The target is the (S)-ureidoglycine aminohydrolase cupin domain-containing protein from Streptomyces.

Target sequence: MTNTEGYASSSVTAQSWEPYVEDGRETGEIHWLVQAEEGQMSGLWRIGPVEGAEFPYKPAATDTFHVIEGEAELETPDGEKIEVVAGGIYSFPAGFAATWRTRSPFMKFFVVG

Starting minibinder: KISFQAQAYFIVIVKGLRELHRLKGGSEEERRKIAELVKENVKDLLKRANPEMLRRFIKRLRKLAKEYSDDPEVVKLIEKIIRDLEKRLRELEQ

Here is the predicted structure of the unmutated complex.
Amino acid sequence: MTNTEGYASSSVTAQSWEPYVEDGRETGEIHWLVQAEEGQMSGLWRIGPVEGAEFPYKPAATDTFHVIEGEAELETPDGEKIEVVAGGIYSFPAGFAATWRTRSPFMKFFVVG
Amino acid sequence: KISFQAQAYFIVIVKGLRELHRLKGGSEEERRKIAELVKENVKDLLKRANPEMLRRFIKRLRKLAKEYSDDPEVVKLIEKIIRDLEKRLRELEQ
Repeated sequence: MTNTEGYASSSVTAQSWEPYVEDGRETGEIHWLVQAEEGQMSGLWRIGPVEGAEFPYKPAATDTFHVIEGEAELETPDGEKIEVVAGGIYSFPAGFAATWRTRSPFMKFFVVG
Repeated sequence: KISFQAQAYFIVIVKGLRELHRLKGGSEEERRKIAELVKENVKDLLKRANPEMLRRFIKRLRKLAKEYSDDPEVVKLIEKIIRDLEKRLRELEQ
């Protein structure tokens, strides 16, 4: 689609955040940039100053993100540990499975899909 | 309230249907694998989508079926998916 009428923009200074809730668990907050029904979802995700917080990370679609602030660790079921750090750019495919452990206040720009 | 994961599964489903259509007349094995992936994602979507999401997905899938009307196999799969979503919608609204 090359439509010039439907663009979106935002920044890390955005004020509109909503809880990210899945399966009854609240893990961080989202600021939306794009919420397309069949294309992509994008925006900012942040999680507060809960050091050591951990939860399952299982993207339903490819999750590509750039870390704006903070540090986290992903641990796969076979014990591989992946550092997720500010400045880093990562892409995890649909079906990837790990435990996400937040180690600091954390923010990323994500594109899912 | 939107389920982020249900929306993500739908994105994968639509991309899979597009890829299936792009491979029209191609490898039957590749097309079969894509169709199976789509079906698996439908199962996961049904576990998470609420009625409002299901209605929007059904509307979008009907539009997609029109777009791919020259590909009967894709249309048939889309219509099956629509029936599955409609069934789930009825279950949730009982």

Every structure and binding outcome here comes from computation, with no experimental measurement behind it.

## Position 2

What does I to F at position 2, in the binder's opening loop, do?

Result: Computed binding goes up, and this variant becomes the incumbent. Isoleucine only grazes target Q35, whereas phenylalanine rests against both Q35 and W32. The larger ring's reach probably outweighs the contacts lost by binder F10 and K15.

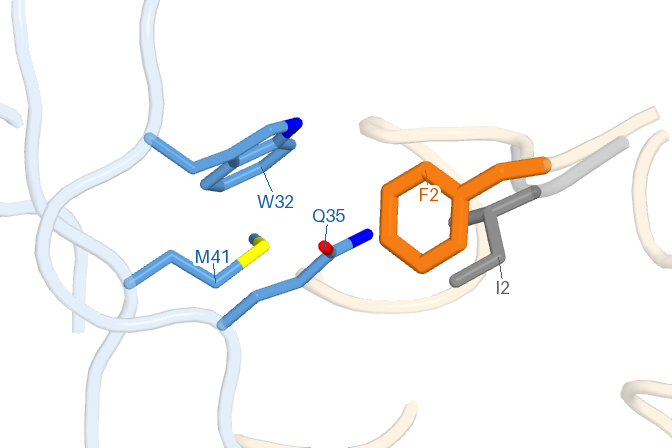
I to F at position 2, with the old side chain gray, the new one orange, and target W32, Q35 and M41 blue. The close-ups each come from a single predicted structure, whose polar contacts are dashed; some don't hold up in repeat predictions, and the text doesn't count them.

## Positions 14, 50 and 56

What follows from combining V to R at position 14 (first helix), N to S at position 50 (a loop) and R to K at position 56 (third helix)?

Result: The variant is far less likely to bind, by the model. R14 gains a salt bridge to target E38, but position 56 loses its bridge to target E37, and binder F2 leaves target W32. Position 50 has no lasting contact either way. No single mutation can be blamed.

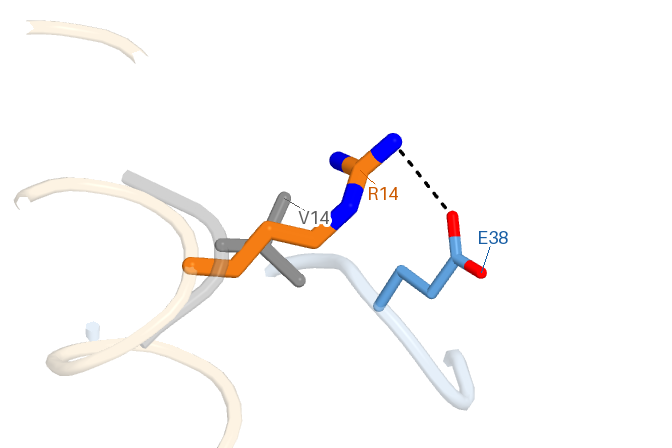
V to R at position 14, beside target E38.

## Position 8

How does A to V at position 8, in the first helix, fare?

Result: Computed binding drops sharply. Alanine sits against target A60, and with valine the model cannot place the binder reliably. There may be room for little more than a methyl group.

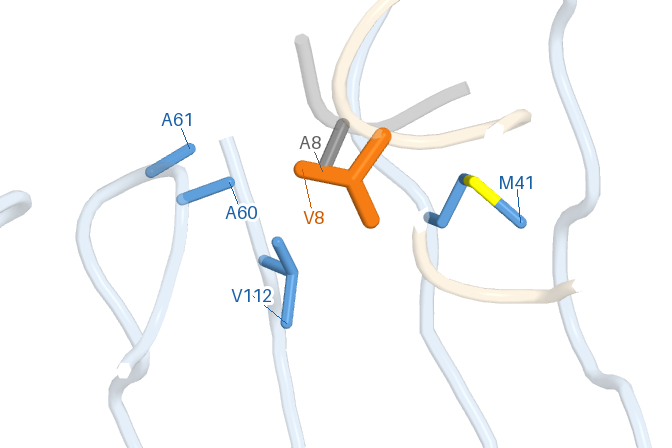
A to V at position 8, with target M41, A60, A61 and V112.

## Position 60

What happens with R to N at position 60, in the third helix?

Result: Computed binding holds about level, so the incumbent stays. Arginine lies against target E38 and forms a salt bridge with it, while asparagine only brushes E37 and E38. The bridge seems dispensable, though a renewed contact between binder F10 and target E37 may compensate.

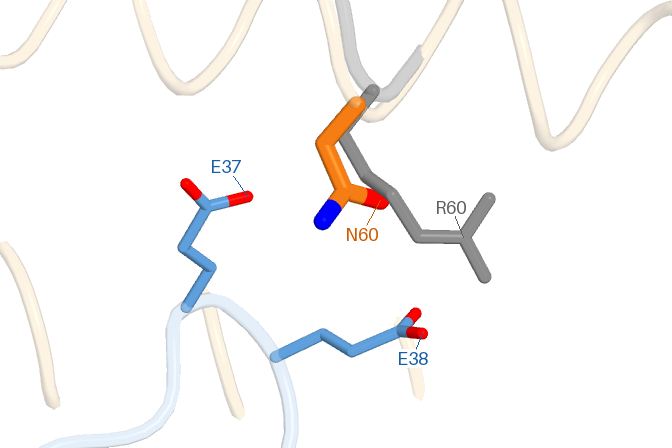
R to N at position 60, near target E37 and E38.

## Position 7

What is the effect of Q to L at position 7, in the first helix?

Result: By the model, binding becomes much less likely. Glutamine hydrogen-bonds to the backbone of target A36 and E37 and leans on E37 and M41. Leucine retains only the M41 contact, and its inability to make those hydrogen bonds is a likely cause.

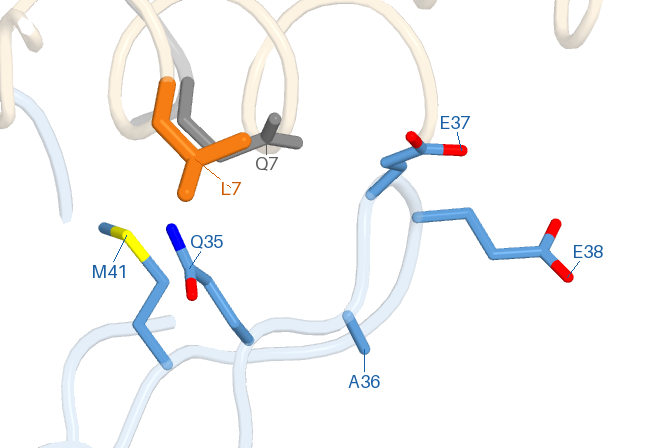
Q to L at position 7, with target A36, E37 and M41.

## Positions 56, 57 and 60

How does the binder fare with R to K at position 56, F to Q at position 57 and R to V at position 60, all in the third helix?

Result: It is more likely to bind, by the model, and the new incumbent carries all three mutations. The arginines' salt bridges to target E37 and E38 disappear, while binder V60 and F10 settle against E38. Neither K56 nor position 57, before or after, keeps hold of the target. Nonpolar contact may suit this spot, but no mutation can be credited alone.

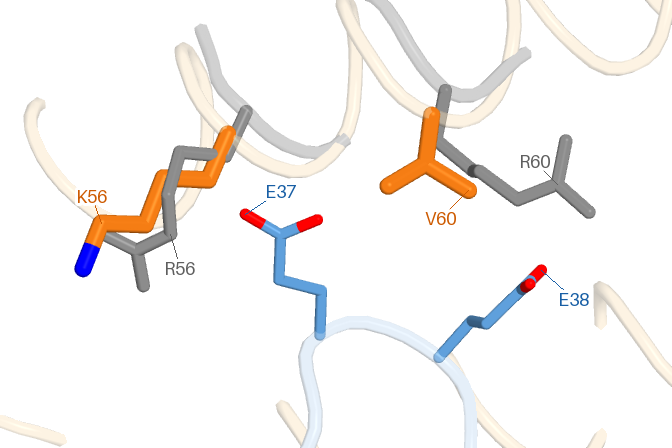
R to V at position 60 and R to K at position 56, with target E37 and E38.

## Position 14

What does V to R at position 14, in the first helix, do by itself?

Result: Computed binding falls steeply. Arginine keeps valine's contact with target E38 and adds a hydrogen bond to its backbone. However, binder F4 and Q5 lose hydrogen bonds to target E22 and K58 respectively, and binder F10 leaves E38. Accommodating the long side chain may shift the helix.

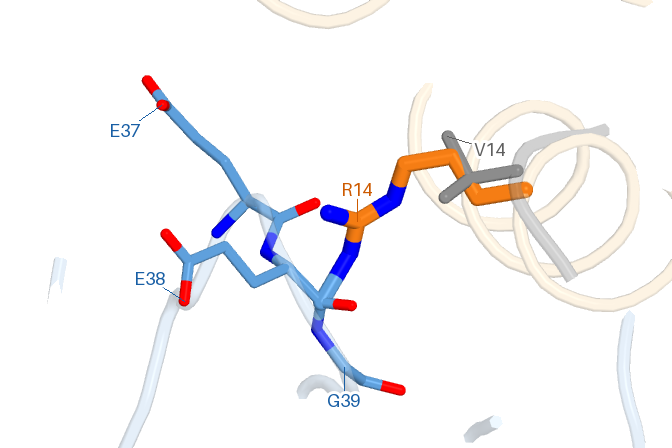
V to R at position 14, with target E37, E38 and G39.

## Position 10

What about F to V at position 10, also in the first helix?

Result: The model finds this variant far less likely to bind. The incumbent's ring lies on target E38, and the valine variant has no dependable predicted placement. Valine may be too short to reach, and it also favors helices less.

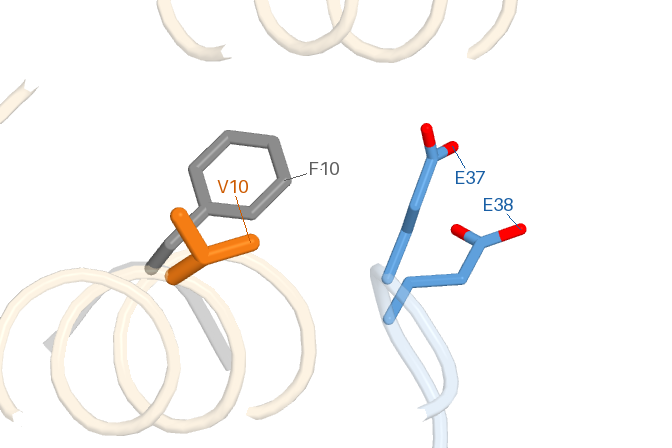
F to V at position 10, near target E37 and E38.

## Position 14 again

How does V to N at position 14 compare with the incumbent?

Result: Computed binding goes far down. Valine rests on target E38, but asparagine yields no trustworthy complex to inspect. Together with the arginine result, this suggests a preference for a compact, nonpolar side chain.

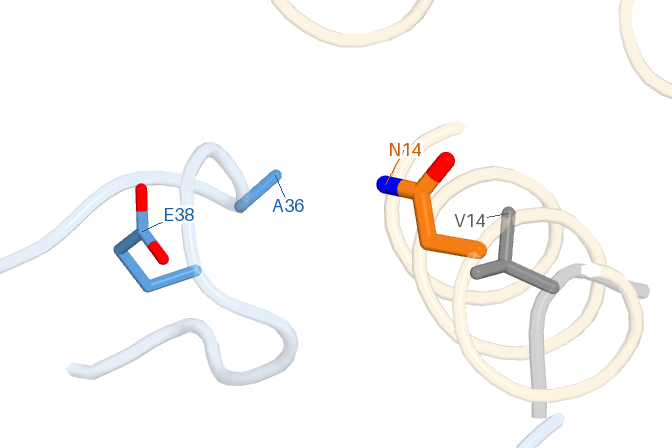
V to N at position 14, with target A36 and E38.

## Position 5

What comes of Q to H at position 5, early in the first helix?

Result: Computed binding goes down. Histidine still touches target E22, but the hydrogen bonds from this position's backbone to E22 and from its side chain to the backbone of target K58 are gone. A rigid ring probably cannot match the geometry of glutamine's flexible amide side chain.

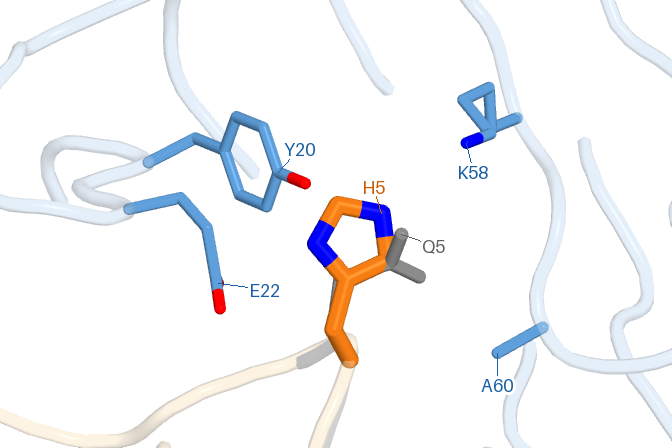
Q to H at position 5, with target Y20, E22, K58 and A60.

## Position 8 again

What does A to L at position 8 bring?

Result: Binding is much less likely, by the model. Replacing the alanine next to target A60 again leaves the binder's placement uncertain. Since leucine suits helices well, crowding is a more plausible shared explanation for valine and leucine than poor helix formation.

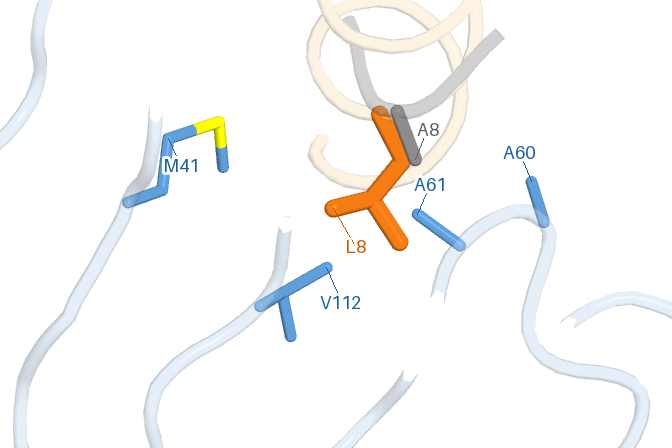
A to L at position 8, among target M41, A60, A61 and V112.

## Position 12

How does V to S at position 12, in the first helix, turn out?

Result: Computed binding rises, making this variant the incumbent. Valine's contact with target A61 gives way to a hydrogen bond from serine to the backbone of target A60. The small hydroxyl appears to fit this loop well, even though binder I11 loses touch with target G39.

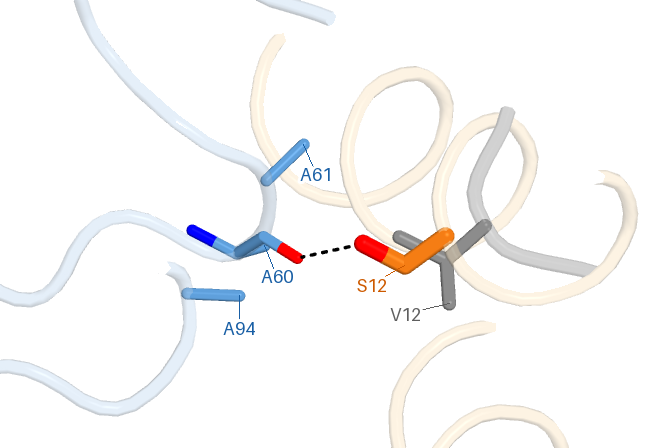
V to S at position 12, with target A60, A61 and A94.

## Position 4

What happens with F to D at position 4, at the start of the first helix?

Result: Computed binding plunges. Phenylalanine nestles among target Y20, I30, W32, M41, F110 and V112, a hydrophobic patch on the strands. Aspartate keeps only Y20 from that patch and brings its negative charge near target E18. New hydrogen bonds to the backbone of target V21 apparently cannot repay the loss.

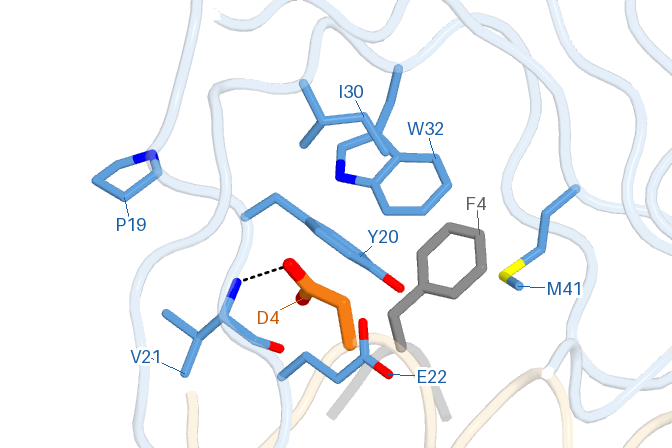
F to D at position 4, with target Y20, V21, I30, W32 and M41.

## Positions 2, 5 and 7

In the opening loop and first helix, what is the joint effect of F to A at position 2, Q to G at position 5 and Q to R at position 7?

Result: The variant is far less likely to bind, by the model. A2 gives up target W32 and M41, and G5 loses the hydrogen bond to target K58. R7 exchanges hydrogen bonds to the backbone of target A36 and E37 for a salt bridge with E37. Any of these changes could contribute.

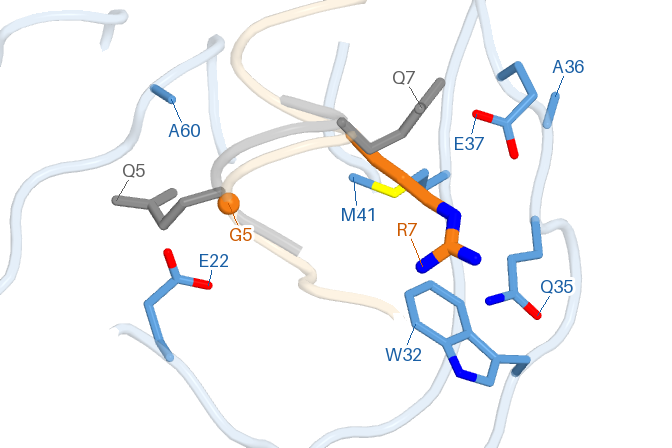
Q to R at position 7 and Q to G at position 5, with target E22, A36, E37 and M41.

## Positions 2, 5 and 7 again

What about F to E at position 2, Q to Y at position 5 and Q to T at position 7?

Result: Computed binding goes down by a wide margin. Y5 lies against target Y20, E22 and A60, and T7 keeps target M41, but the glutamines' hydrogen bonds vanish. E2 leaves target W32 and M41 and merely skims Q35. The mutations' effects cannot be separated, but the added contacts seem not to replace those lost.

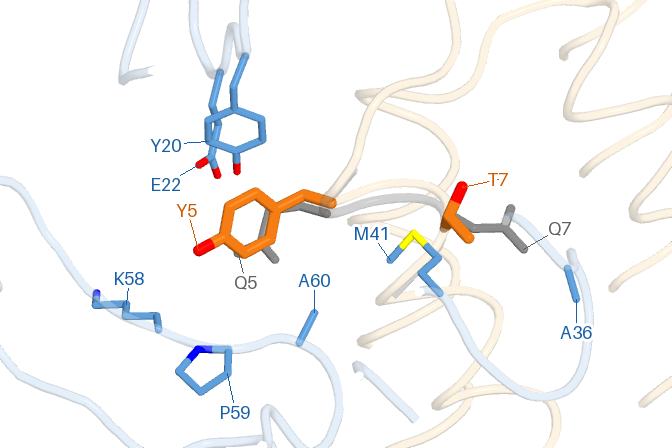
Q to Y at position 5 and Q to T at position 7, with target Y20, E22, M41 and A60.

## Position 12 again

What does S to G at position 12 do?

Result: The model makes binding much less likely. Glycine loses serine's hydrogen bond to the backbone of target A60 and makes no lasting contact of its own. Its flexibility may also loosen the helix.

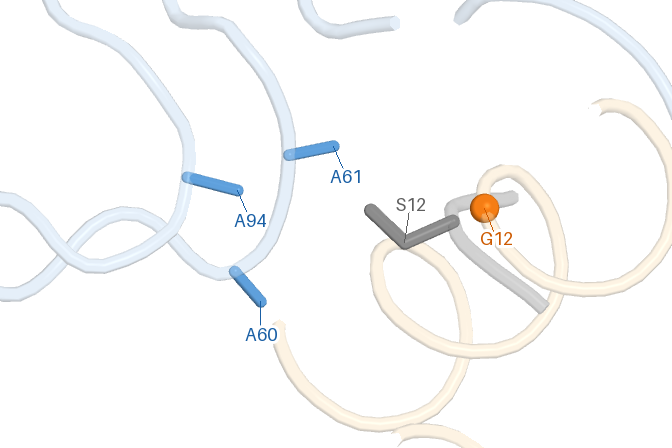
S to G at position 12, near target A60, A61 and A94.

## What does this target want from a binder?

The best design carries I to F at position 2, V to S at position 12, R to K at position 56, F to Q at position 57 and R to V at position 60. By the model, it is far more likely to bind than the starting design, and its interface is predicted with confidence.

Final sequence: KFSFQAQAYFISIVKGLRELHRLKGGSEEERRKIAELVKENVKDLLKRANPEMLRKQIKVLRKLAKEYSDDPEVVKLIEKIIRDLEKRLRELEQ

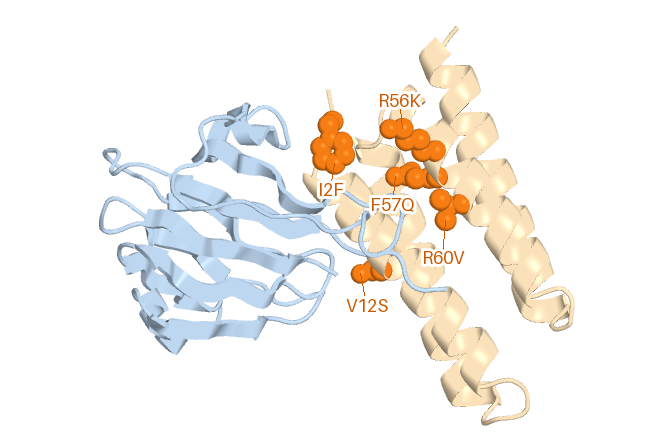
The final complex, with the target pale blue, the binder pale orange and the mutated side chains as orange spheres.

The predictions favor an interface carried by the binder's opening loop and first helix. Aromatic F2 and F4 cover the hydrophobic patch around target W32 and M41, with binder I11 also against M41. Neutral polar side chains supply hydrogen bonds: S3 to target E22, and Q5, Q7 and S12 to the backbone of the target's loops. Position 8 does best as a small alanine, while aromatic F10 and compact V14 rest on target E38.

Binder R18 forms a salt bridge with target E38, as binder R48 does with target E22 and D23, though neither is varied here. Still, an acidic neighbor does not always call for arginine, since the best design does without it at positions 56 and 60. The predictions argue against bulk at position 8, arginine or asparagine at 14, aspartate at 4, valine at 10, glycine at 12, and giving up the glutamines at 5 and 7.